Side-chain edits in an antibody Fv modelled against a YdhG-like protein

The target was a YdhG-like domain-containing protein from Anaerolineae, and the sequence used may represent one domain of it. Its site combined a helical face with neighboring loops and short stretches of strand. All structures and binding outcomes described here came from computation, and none was measured.

Target sequence: MTDYAVSENEQVQQFLDDLMATDIDKYEIVQQARHIMLACHPQADETIKYGGILFALDEDFGGLFVSKHHVKFDFTQGYKLDDPENLLEGSGEFRRHLKFKSEADVTEKQLRFFIEQAES

Starting Fv: VH: QVQLQQSGAEVKKPGESLKISCEASGYDFFNYLIGWVRQMPGKGLEWMGIILPSLGLTRYSPPFQGQVTITADRSITTAYLEWSSLKASDTAMYYCARVGLGGRGATMDPWGQGTLVTVSS VL: DIQMTQSPDSLAVSLGERATINCESSQTLYSSRRGKNLLAWYQQKPGQPPKLLISWASNRASGVPDRFSGSGSGTSFTLTISSLQAEDVAVYYCQQDYYRSFTFGQGTRLEIK

The predicted pose of the binder on its target:
């Protein structure tokens, strides 16, 4: 899709190209979530780590991970996030996440609301 | 050549709507943000907001949230700044600028030539 | 909210002499992830749009003369014009682009003495 920003990280771009070729539905979910991150934090660093796209501001912020059944956005310090509608999942001490099975889930689970709370 | 071409000067009355444009050329429109900057007469530069054109995603500086609307038309590589109801205090020069992503740095380069908006009774 | 404060508000410098403009931020602009200070300098000549001079505190933009240089780190930054030319009469702005916002300093007006 010529409508998406190209990642400056060659490994991230290769990951995106491979996903587009193998699972277009998850590719569209990943690109939507990735572009929300870019709009909210234009200087966010993108790398491949743990088999997904890791985003960092000054510190690691979170990442996008693809599984057979969903796309997950993981927040490294998700426990700090204000979550009045109880949308975040995760029982660990620090990490929280959102799971997406469709593009509509990205909006309905309010990904942007949580990304905007990130500290620089 | 990377260029941002803005629409012409406007003279309006309070309460009128206005939509000004910024047409981008010479680069990949979807790999950059477009930002809008206000300069009130005799004053400094104030960032107003940005748009990522690929999905039309915007972010506003807090004083401008709810005061203006930033949009883009991807088919003609053009960004817009819109007021639903102008105030006299909206009299200013308005610039668009291309804003980098990631390792390019989020600096503003190049800038459009500016659009002077005058709002008076 | 990162506040950007420039000094002086205005200065006059003789042709061929050195001009120095300072910028201070309310918090560090150094990014350990990028190894850069996320600070830019812009020049706005009378009647013209701003023009990028310096990115990342010290990196000259394409086409910017060697007499312009940027320095500093953390919270304190300097723009230096080593030998002032007549065409350098302008207002100079620093700007932080530290991940979330694009705050400008209030500007420094440079004139020929």
């Amino acid at each position: 899709m010529t409508d998406y920003a190209v990642s400056e990280n060659e490994q991230v771009q290769q990951f995106l190209d491979d996903l587009m070729a193998t699972d277009i539905d998850k590719y569209e979910i990943v690109q939507q979530a990735r572009h929300i991150m870019l709009a909210c934090h234009p200087q966010a660093d993108e790398t491949i780590k743990y088999g997904g796209i890791l985003f960092a501001l000054d510190e690691d912020f979170g990442g996008l991970f693809v599984s057979k059944h969903h796309v997950k956005f993981d927040f490294t310090q998700g426990y700090k996030l204000d979550d009045p509608e109880n949308l975040l999942e995760g029982s660990g001490e620090f990490r929280r996440h959102l799971k997406f099975k469709s593009e509509a889930d990205v909006t309905e689970k309010q990904l942007r609301f949580f990304i905007e709370q990130a500290e620089s | 050549q990377v260029q941002l071409q803005q629409s012409g000067a406007e003279v309006k009355k309070p309460g009128e709507s206005l939509k000004i444009s910024c047409e981008a050329s010479g680069y990949d429109f979807f790999n950059y943000l477009i930002g809008w900057v206000r300069q009130m007469p005799g004053k400094g530069l104030e960032w107003m907001g940005i748009i990522l054109p690929s999905l039309g995603l915007t972010r506003y500086s807090p004083p401008f949230q709810g005061q203006v609307t930033i949009t883009a038309d991807r088919s003609i590589t053009t960004a817009y700044l819109e007021w639903s109801s102008l105030k006299a205090s909206d009299t200013a020069m308005y610039y668009c600028a291309r804003v980098g992503l990631g390792g390019r740095g989020a600096t503003m380069d190049p800038w459009g030539q500016g659009t002077l908006v005058t709002v008076s009774s | 909210d990162i506040q950007m404060t420039q000094s002086p508000d205005s200065l006059a410098v003789s042709l061929g002499e050195r001009a120095t403009i300072n910028c201070e931020s309310s918090q560090t602009l150094y990014s350990s992830r990028r190894g850069k200070n996320l600070l830019a300098w812009y020049q706005q000549k009378p009647g013209q749009p701003p023009k990028l001079l310096i990115s990342w505190a010290s990196n000259r933009a394409s086409g910017v003369p060697d007499r312009f240089s940027g320095s500093g780190s953390g919270t304190s930054f300097t723009l230096t014009i080593s030998s002032l030319q007549a065409e350098d009469v302008a207002v100079y702005y620093c700007q932080q682009d530290y991940y979330r916002s694009f705050t400008f300093g209030q500007g420094t007006r440079l004139e020929i003495k």

Residues are numbered sequentially along each chain, without a standard antibody scheme. In the starting model, heavy-chain CDR-H2 lay against target H35, I36 and A39, while CDR-H1 reached the target's N-terminal loop. CDR-H3 met the target loop around P42, and the light chain faced target Q43 and the acidic D45, D58 and D60. Each design was made from, and compared with, the best one so far, called the parent.

Design 1 combined light-chain R33Y in CDR-L1 with Y99F in CDR-L3. R33 had formed salt bridges with target D45 and D60, while Y99 had packed against target Q43, L57 and S120 and hydrogen-bonded to the L57 backbone. Computed binding went down sharply. The pose shifted, placing Y33 against target V6 and Q13 and leaving F99 without a stable contact. Removing both a positive charge and a hydroxyl probably loosened the light chain's hold.

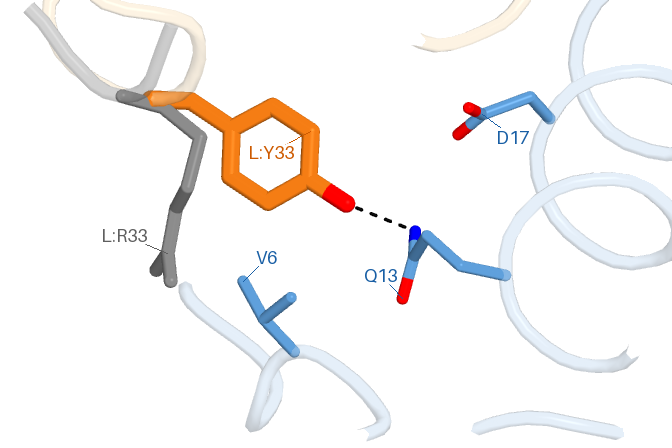
Light-chain R33Y near target V6, Q13 and D17, with the parent overlaid on the variant's pose, the old side chain gray, the new one orange and target residues blue. Only one of the repeated predictions is pictured each time, with dashes for its possible hydrogen bonds; the description keeps to bonds found in a majority of the models.

Design 2 placed serine at the light-chain positions R34 and Y99, through R34S and Y99S. R34 had paired with target E8 and hydrogen-bonded to the backbone of target Q43 and A44, and Y99 had lain against target Q43, L57 and S120. The calculation strongly disfavored the pair, and no reliable pose emerged. Serine was probably too short to replace either side chain, though their effects could not be separated.

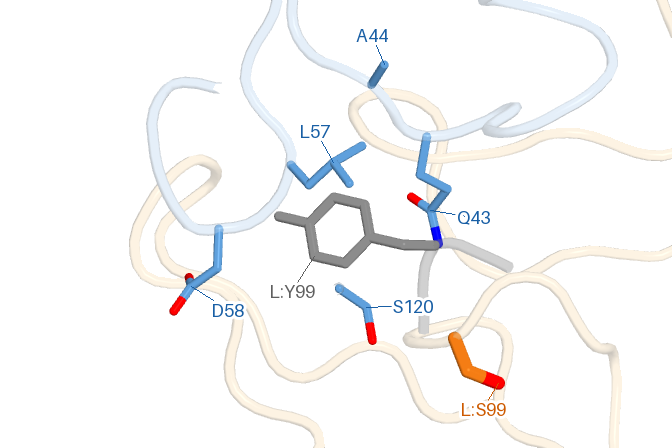
Light-chain Y99S, overlaid on the parent's pose, with target Q43, L57, D58 and S120.

Design 3 carried heavy-chain L52V and G105L. L52 in CDR-H2 had packed against target H35, L38 and A39, whereas G105 in CDR-H3 had only grazed target Q43. The design was predicted to bind far worse and could not be placed with confidence. Valine may have fallen short of the helix, or leucine may have crowded a loop that relied on glycine's flexibility.

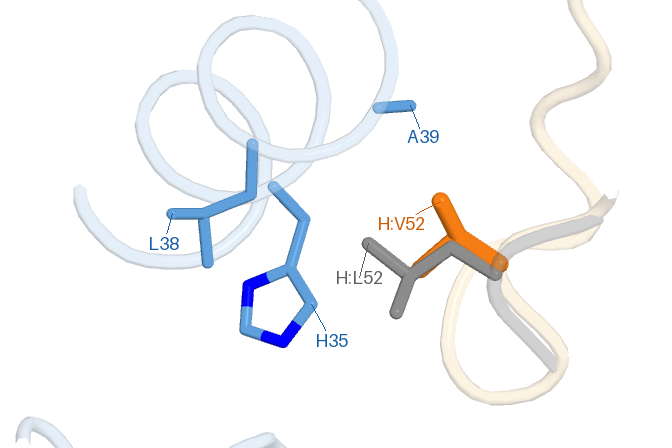
Heavy-chain L52V, overlaid on the parent's pose, with target H35, L38 and A39.

Design 4 introduced heavy-chain S54I and A106T. S54 in CDR-H2 had hydrogen-bonded to target H35, and A106 in CDR-H3 had rested on target Q43. The result was much inferior by the score, with no dependable pose. Both new residues branch at the beta carbon, and bulk so near the backbone may have fitted poorly at either site.

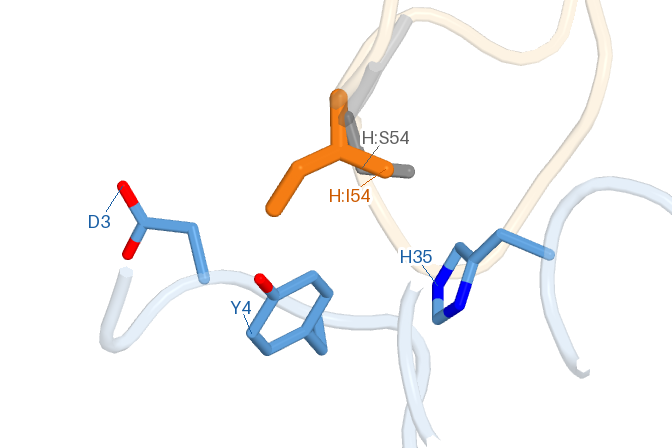
Heavy-chain S54I with target D3, Y4 and H35.

Design 5 paired heavy-chain L33I with G103R. L33 in CDR-H1 had packed on target P42, and the backbone of G103 in CDR-H3 had hydrogen-bonded to target E8. Computed binding fell steeply. Yet both contacts survived, and R103 added packing on target E8 and a salt bridge to target D45. Light-chain S32 lost its bond to target D58, but the contacts did not readily explain so large a drop.

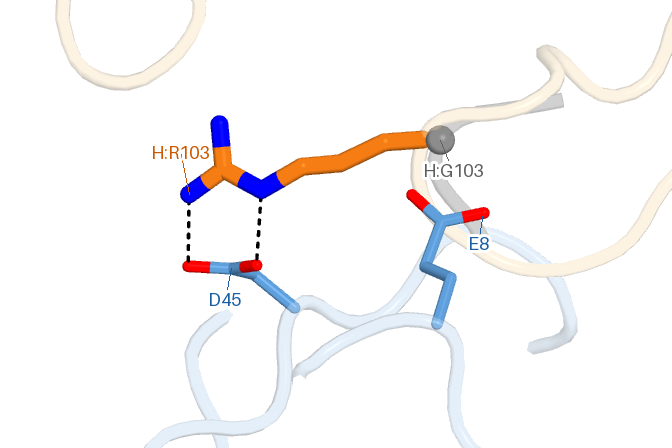
Heavy-chain G103R with target E8 and D45.

Design 6 altered light-chain CDR-L3 with Y98K and R100G. Y98 had packed on target S120, while R100 had touched target H41 and hydrogen-bonded to the backbone of target E116 and A118. This design was favored by the calculation and became the parent. K98 formed a salt bridge with target D58 and a backbone hydrogen bond to target Q43, while G100 made only glancing contact. Lysine plausibly suited the acidic patch, and glycine may have let the loop settle differently, but neither was tested alone.

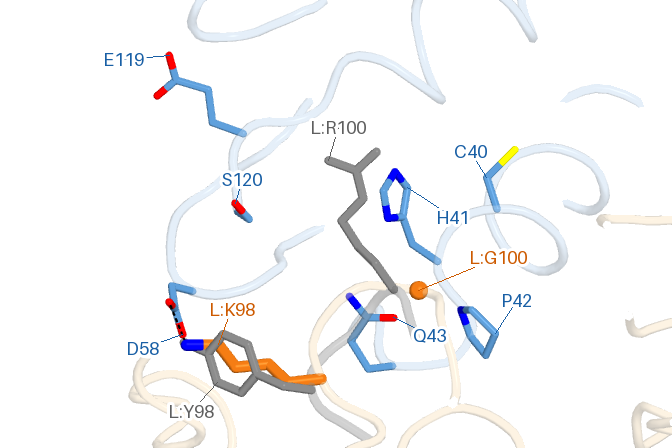
Light-chain Y98K and R100G with target C40, H41, P42, Q43, D58 and S120.

Design 7 added heavy-chain L57F and light-chain Y99G to this parent. L57 in CDR-H2 had packed against target H35, I36 and A39, and Y99 now only brushed target Q43. Predicted binding was far worse, and the model found no convincing pose. The larger ring may have fitted the helix poorly. Y99 might also have supported its own loop despite making little contact with the target.

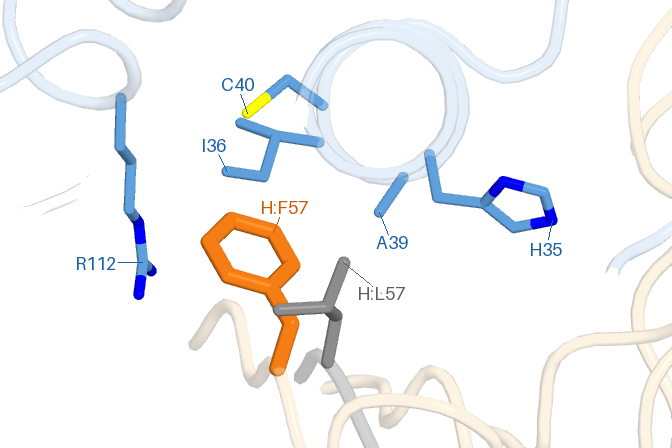
Heavy-chain L57F with target H35, I36, A39, C40 and R112.

Design 8 made the light-chain edits S31E and D97S. S31 in CDR-L1 had lain at the fringe of target L57 and D58, and D97 in CDR-L3 at the fringe of target Q43. Computed binding was essentially unchanged, so the parent was retained. E31 packed on target L57, S97 stayed peripheral, and nearby contacts were both gained and lost. These edge positions appeared to tolerate a relocated negative charge.

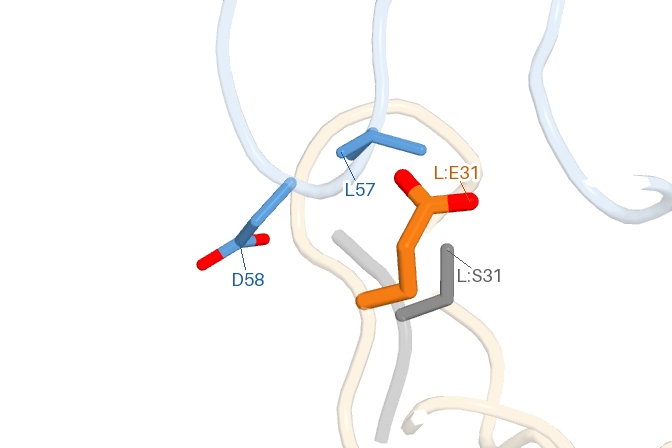
Light-chain S31E with target L57 and D58.

Design 9 combined heavy-chain F30L with L57F. F30 in CDR-H1 had packed on target D3, and L57 on target H35, I36 and A39. The pair was heavily disfavored by the calculation. L30 still touched target D3, while F57 kept I36 and A39 but exchanged H35 for target C40 and R112. Since design 7 shared L57F, suspicion fell on the ring, which seemed to sit differently along the helix.

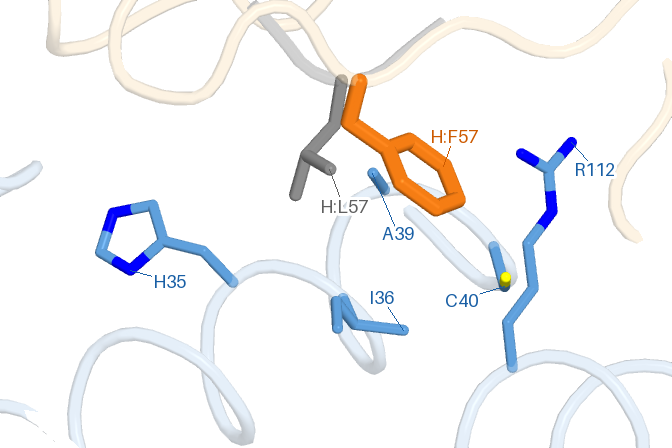
Heavy-chain L57F with target H35, I36, A39, C40 and R112.

Design 10 changed adjacent heavy-chain residues with S54Y and L55M. Both had packed on target Y4, with S54 also hydrogen-bonding to target H35 and L55 packing against it. The design was far inferior by the score and lacked a trustworthy pose. Like isoleucine earlier, tyrosine may have been too large for position 54, although methionine could also have contributed.

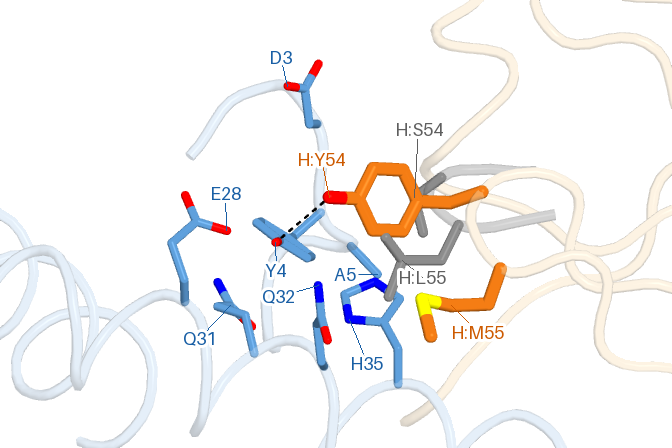
Heavy-chain S54Y and L55M with target Y4, Q31, Q32 and H35.

Design 11 carried heavy-chain N31I and A106G. N31 in CDR-H1 had hydrogen-bonded to the backbone of target V6, and A106 had made slight contact with target P42. Computed binding dropped greatly, and the placement was uncertain. Isoleucine cannot make asparagine's side-chain hydrogen bond, and an additional glycine may have left CDR-H3 too mobile.

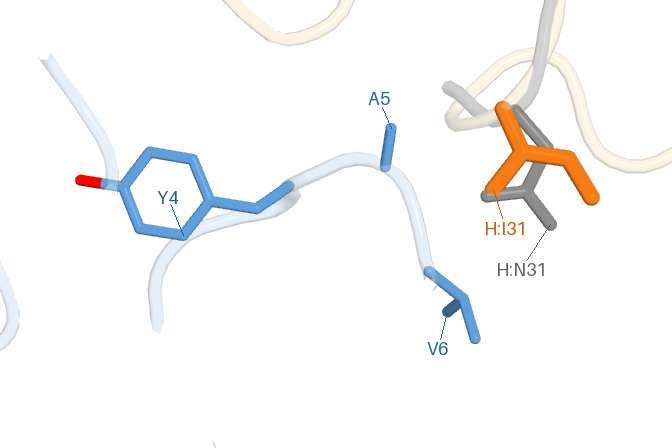
Heavy-chain N31I, overlaid on the parent's pose, with target Y4, A5 and V6.

Design 12 introduced heavy-chain S54A and A106N. S54 had contacted target Y4 and H35, while A106 had scarcely reached target P42. This design was predicted to bind better and became the parent. A54 kept the packing on target Y4 without the hydrogen bond to H35. N106 packed on target P42 and Q43 and hydrogen-bonded to the backbone of both, although light-chain S32 and R34 lost some hydrogen bonds. The results suggested that position 54 needed smallness more than a hydroxyl, and that asparagine reached backbone groups that threonine and glycine could not. Neither edit was isolated, so the credit remained shared.

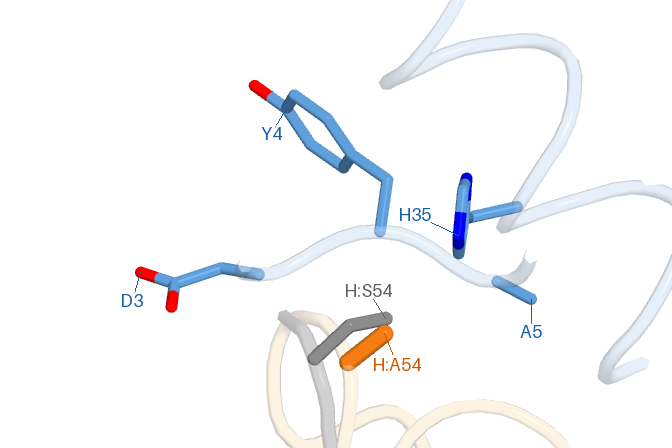
Heavy-chain S54A with target D3, Y4, A5 and H35.

Design 13 applied heavy-chain F30S and L101F to the new parent. F30 had rested on target D3, and L101 in CDR-H3 on target P42. The calculation disfavored it by a wide margin and gave no secure pose. Serine may have offered too little packing surface, or phenylalanine too much bulk beside the proline.

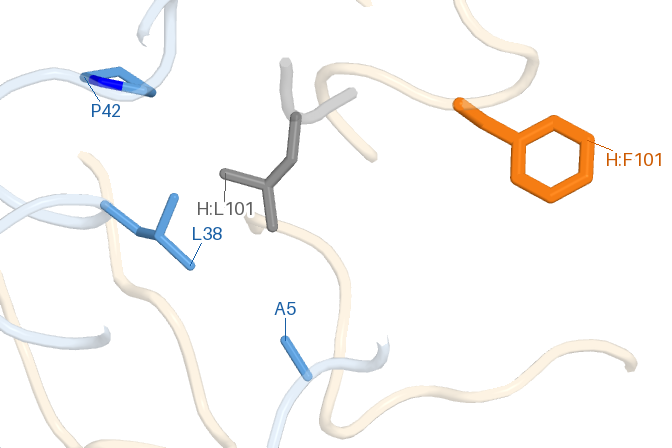
Heavy-chain L101F, overlaid on the parent's pose, with target A5, L38 and P42.

Design 14 paired heavy-chain L55N with L101F. L55 had packed against target Y4 and H35, and L101 against target P42. It was predicted to bind much worse, again without a reliable pose. The recurrence of L101F suggested crowding near the proline, but placing a polar amide against the target's rings could also have been costly.

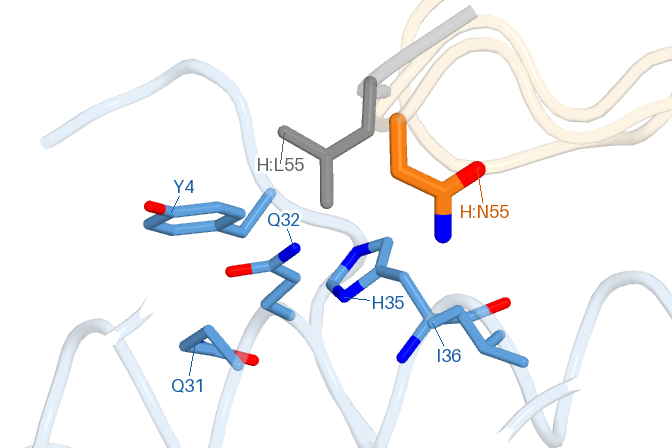
Heavy-chain L55N, overlaid on the parent's pose, with target Y4, Q32, H35 and I36.

Design 15 joined heavy-chain F30L to light-chain R34K. F30 had packed on target D3, while R34 had bonded to the target Q43 backbone and formed a salt bridge with target D45. The design was about level by the score, and the parent stayed. L30 and K34 reproduced these contacts, and heavy-chain R74 gained a hydrogen bond to the target D3 backbone. Hydrophobic bulk and a long cationic side chain, respectively, seemed sufficient. The tolerance of F30L further implicated L57F in design 9.

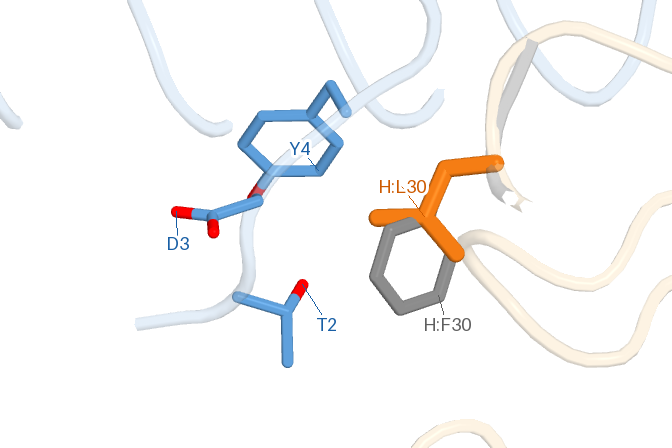
Heavy-chain F30L with target T2, D3 and Y4.

Design 16 contained heavy-chain T58S and G103R. The backbones of T58 in CDR-H2 and G103 had hydrogen-bonded to target R112 and E8, respectively. Computed binding went far down. The Fv adopted a different pose, with R103 forming a salt bridge to target E10 and S58 grazing target T22. Together with design 5, this suggested that CDR-H3 needed glycine's small size or backbone freedom, even when arginine could find an acidic partner.

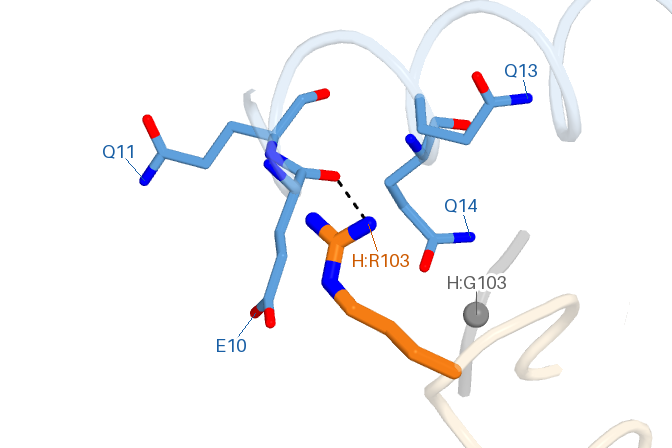
Heavy-chain G103R near target E10, Q11, Q13 and Q14, with the parent overlaid on the variant's pose.

Design 17 combined heavy-chain L33N with light-chain S32H. L33 had packed on target P42, and S32 in CDR-L1 had only skimmed target D58. The design was markedly inferior by the score, and its pose was unresolved. Asparagine may have been a poor partner for the nonpolar proline ring, or histidine may have crowded the light-chain loop. Isoleucine had also appeared in a disfavored pair at heavy-chain position 33, so hydrophobicity alone was not shown to suffice.

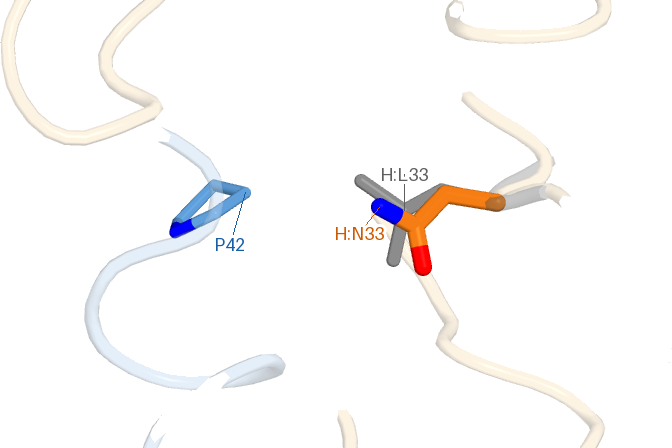
Heavy-chain L33N, overlaid on the parent's pose, with target P42.

The best design overall was design 12, which carried light-chain Y98K and R100G with heavy-chain S54A and A106N. It was predicted to bind far better than the starting Fv, and its interface was modelled with confidence.

Final Fv: VH: QVQLQQSGAEVKKPGESLKISCEASGYDFFNYLIGWVRQMPGKGLEWMGIILPALGLTRYSPPFQGQVTITADRSITTAYLEWSSLKASDTAMYYCARVGLGGRGNTMDPWGQGTLVTVSS VL: DIQMTQSPDSLAVSLGERATINCESSQTLYSSRRGKNLLAWYQQKPGQPPKLLISWASNRASGVPDRFSGSGSGTSFTLTISSLQAEDVAVYYCQQDKYGSFTFGQGTRLEIK

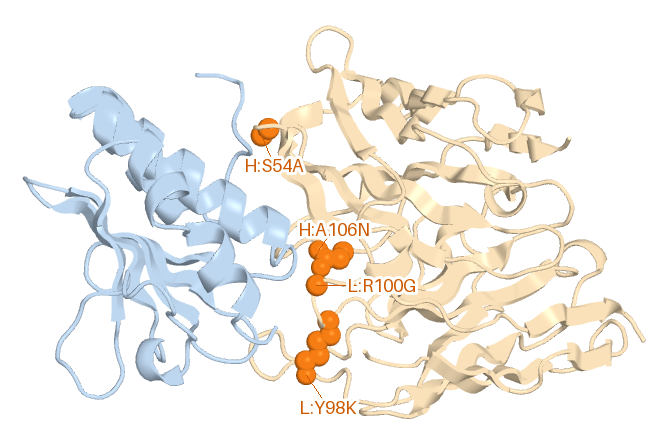
The whole final complex, with the target pale blue, the binder pale orange and side chains that differ from the start shown as orange spheres.

For this target, the predictions favored leucines at heavy-chain 52, 55 and 57 against the helical face around target H35, with a small residue at heavy-chain 54 beside target Y4. Around target P42 and Q43, they favored heavy-chain L33 and L101 for packing, glycines at 102 and 103 for backbone contacts, and N106 for hydrogen bonding. The target's N-terminal loop was matched by heavy-chain N31 and by phenylalanine or leucine at heavy-chain 30. Its acidic D60, D45 and D58 were met by positive side chains at light-chain 33, 34 and 98, respectively, with glycine at light-chain 100 accompanying the lysine at 98.

The predictions argued against phenylalanine at heavy-chain 57 or 101, bulk at heavy-chain 54 and arginine at heavy-chain 103. Every design that replaced light-chain Y99 was also disfavored, although that residue made little target contact in later models. Because all edits came in pairs, these preferences remained inferences, firmest where an edit recurred with different partners.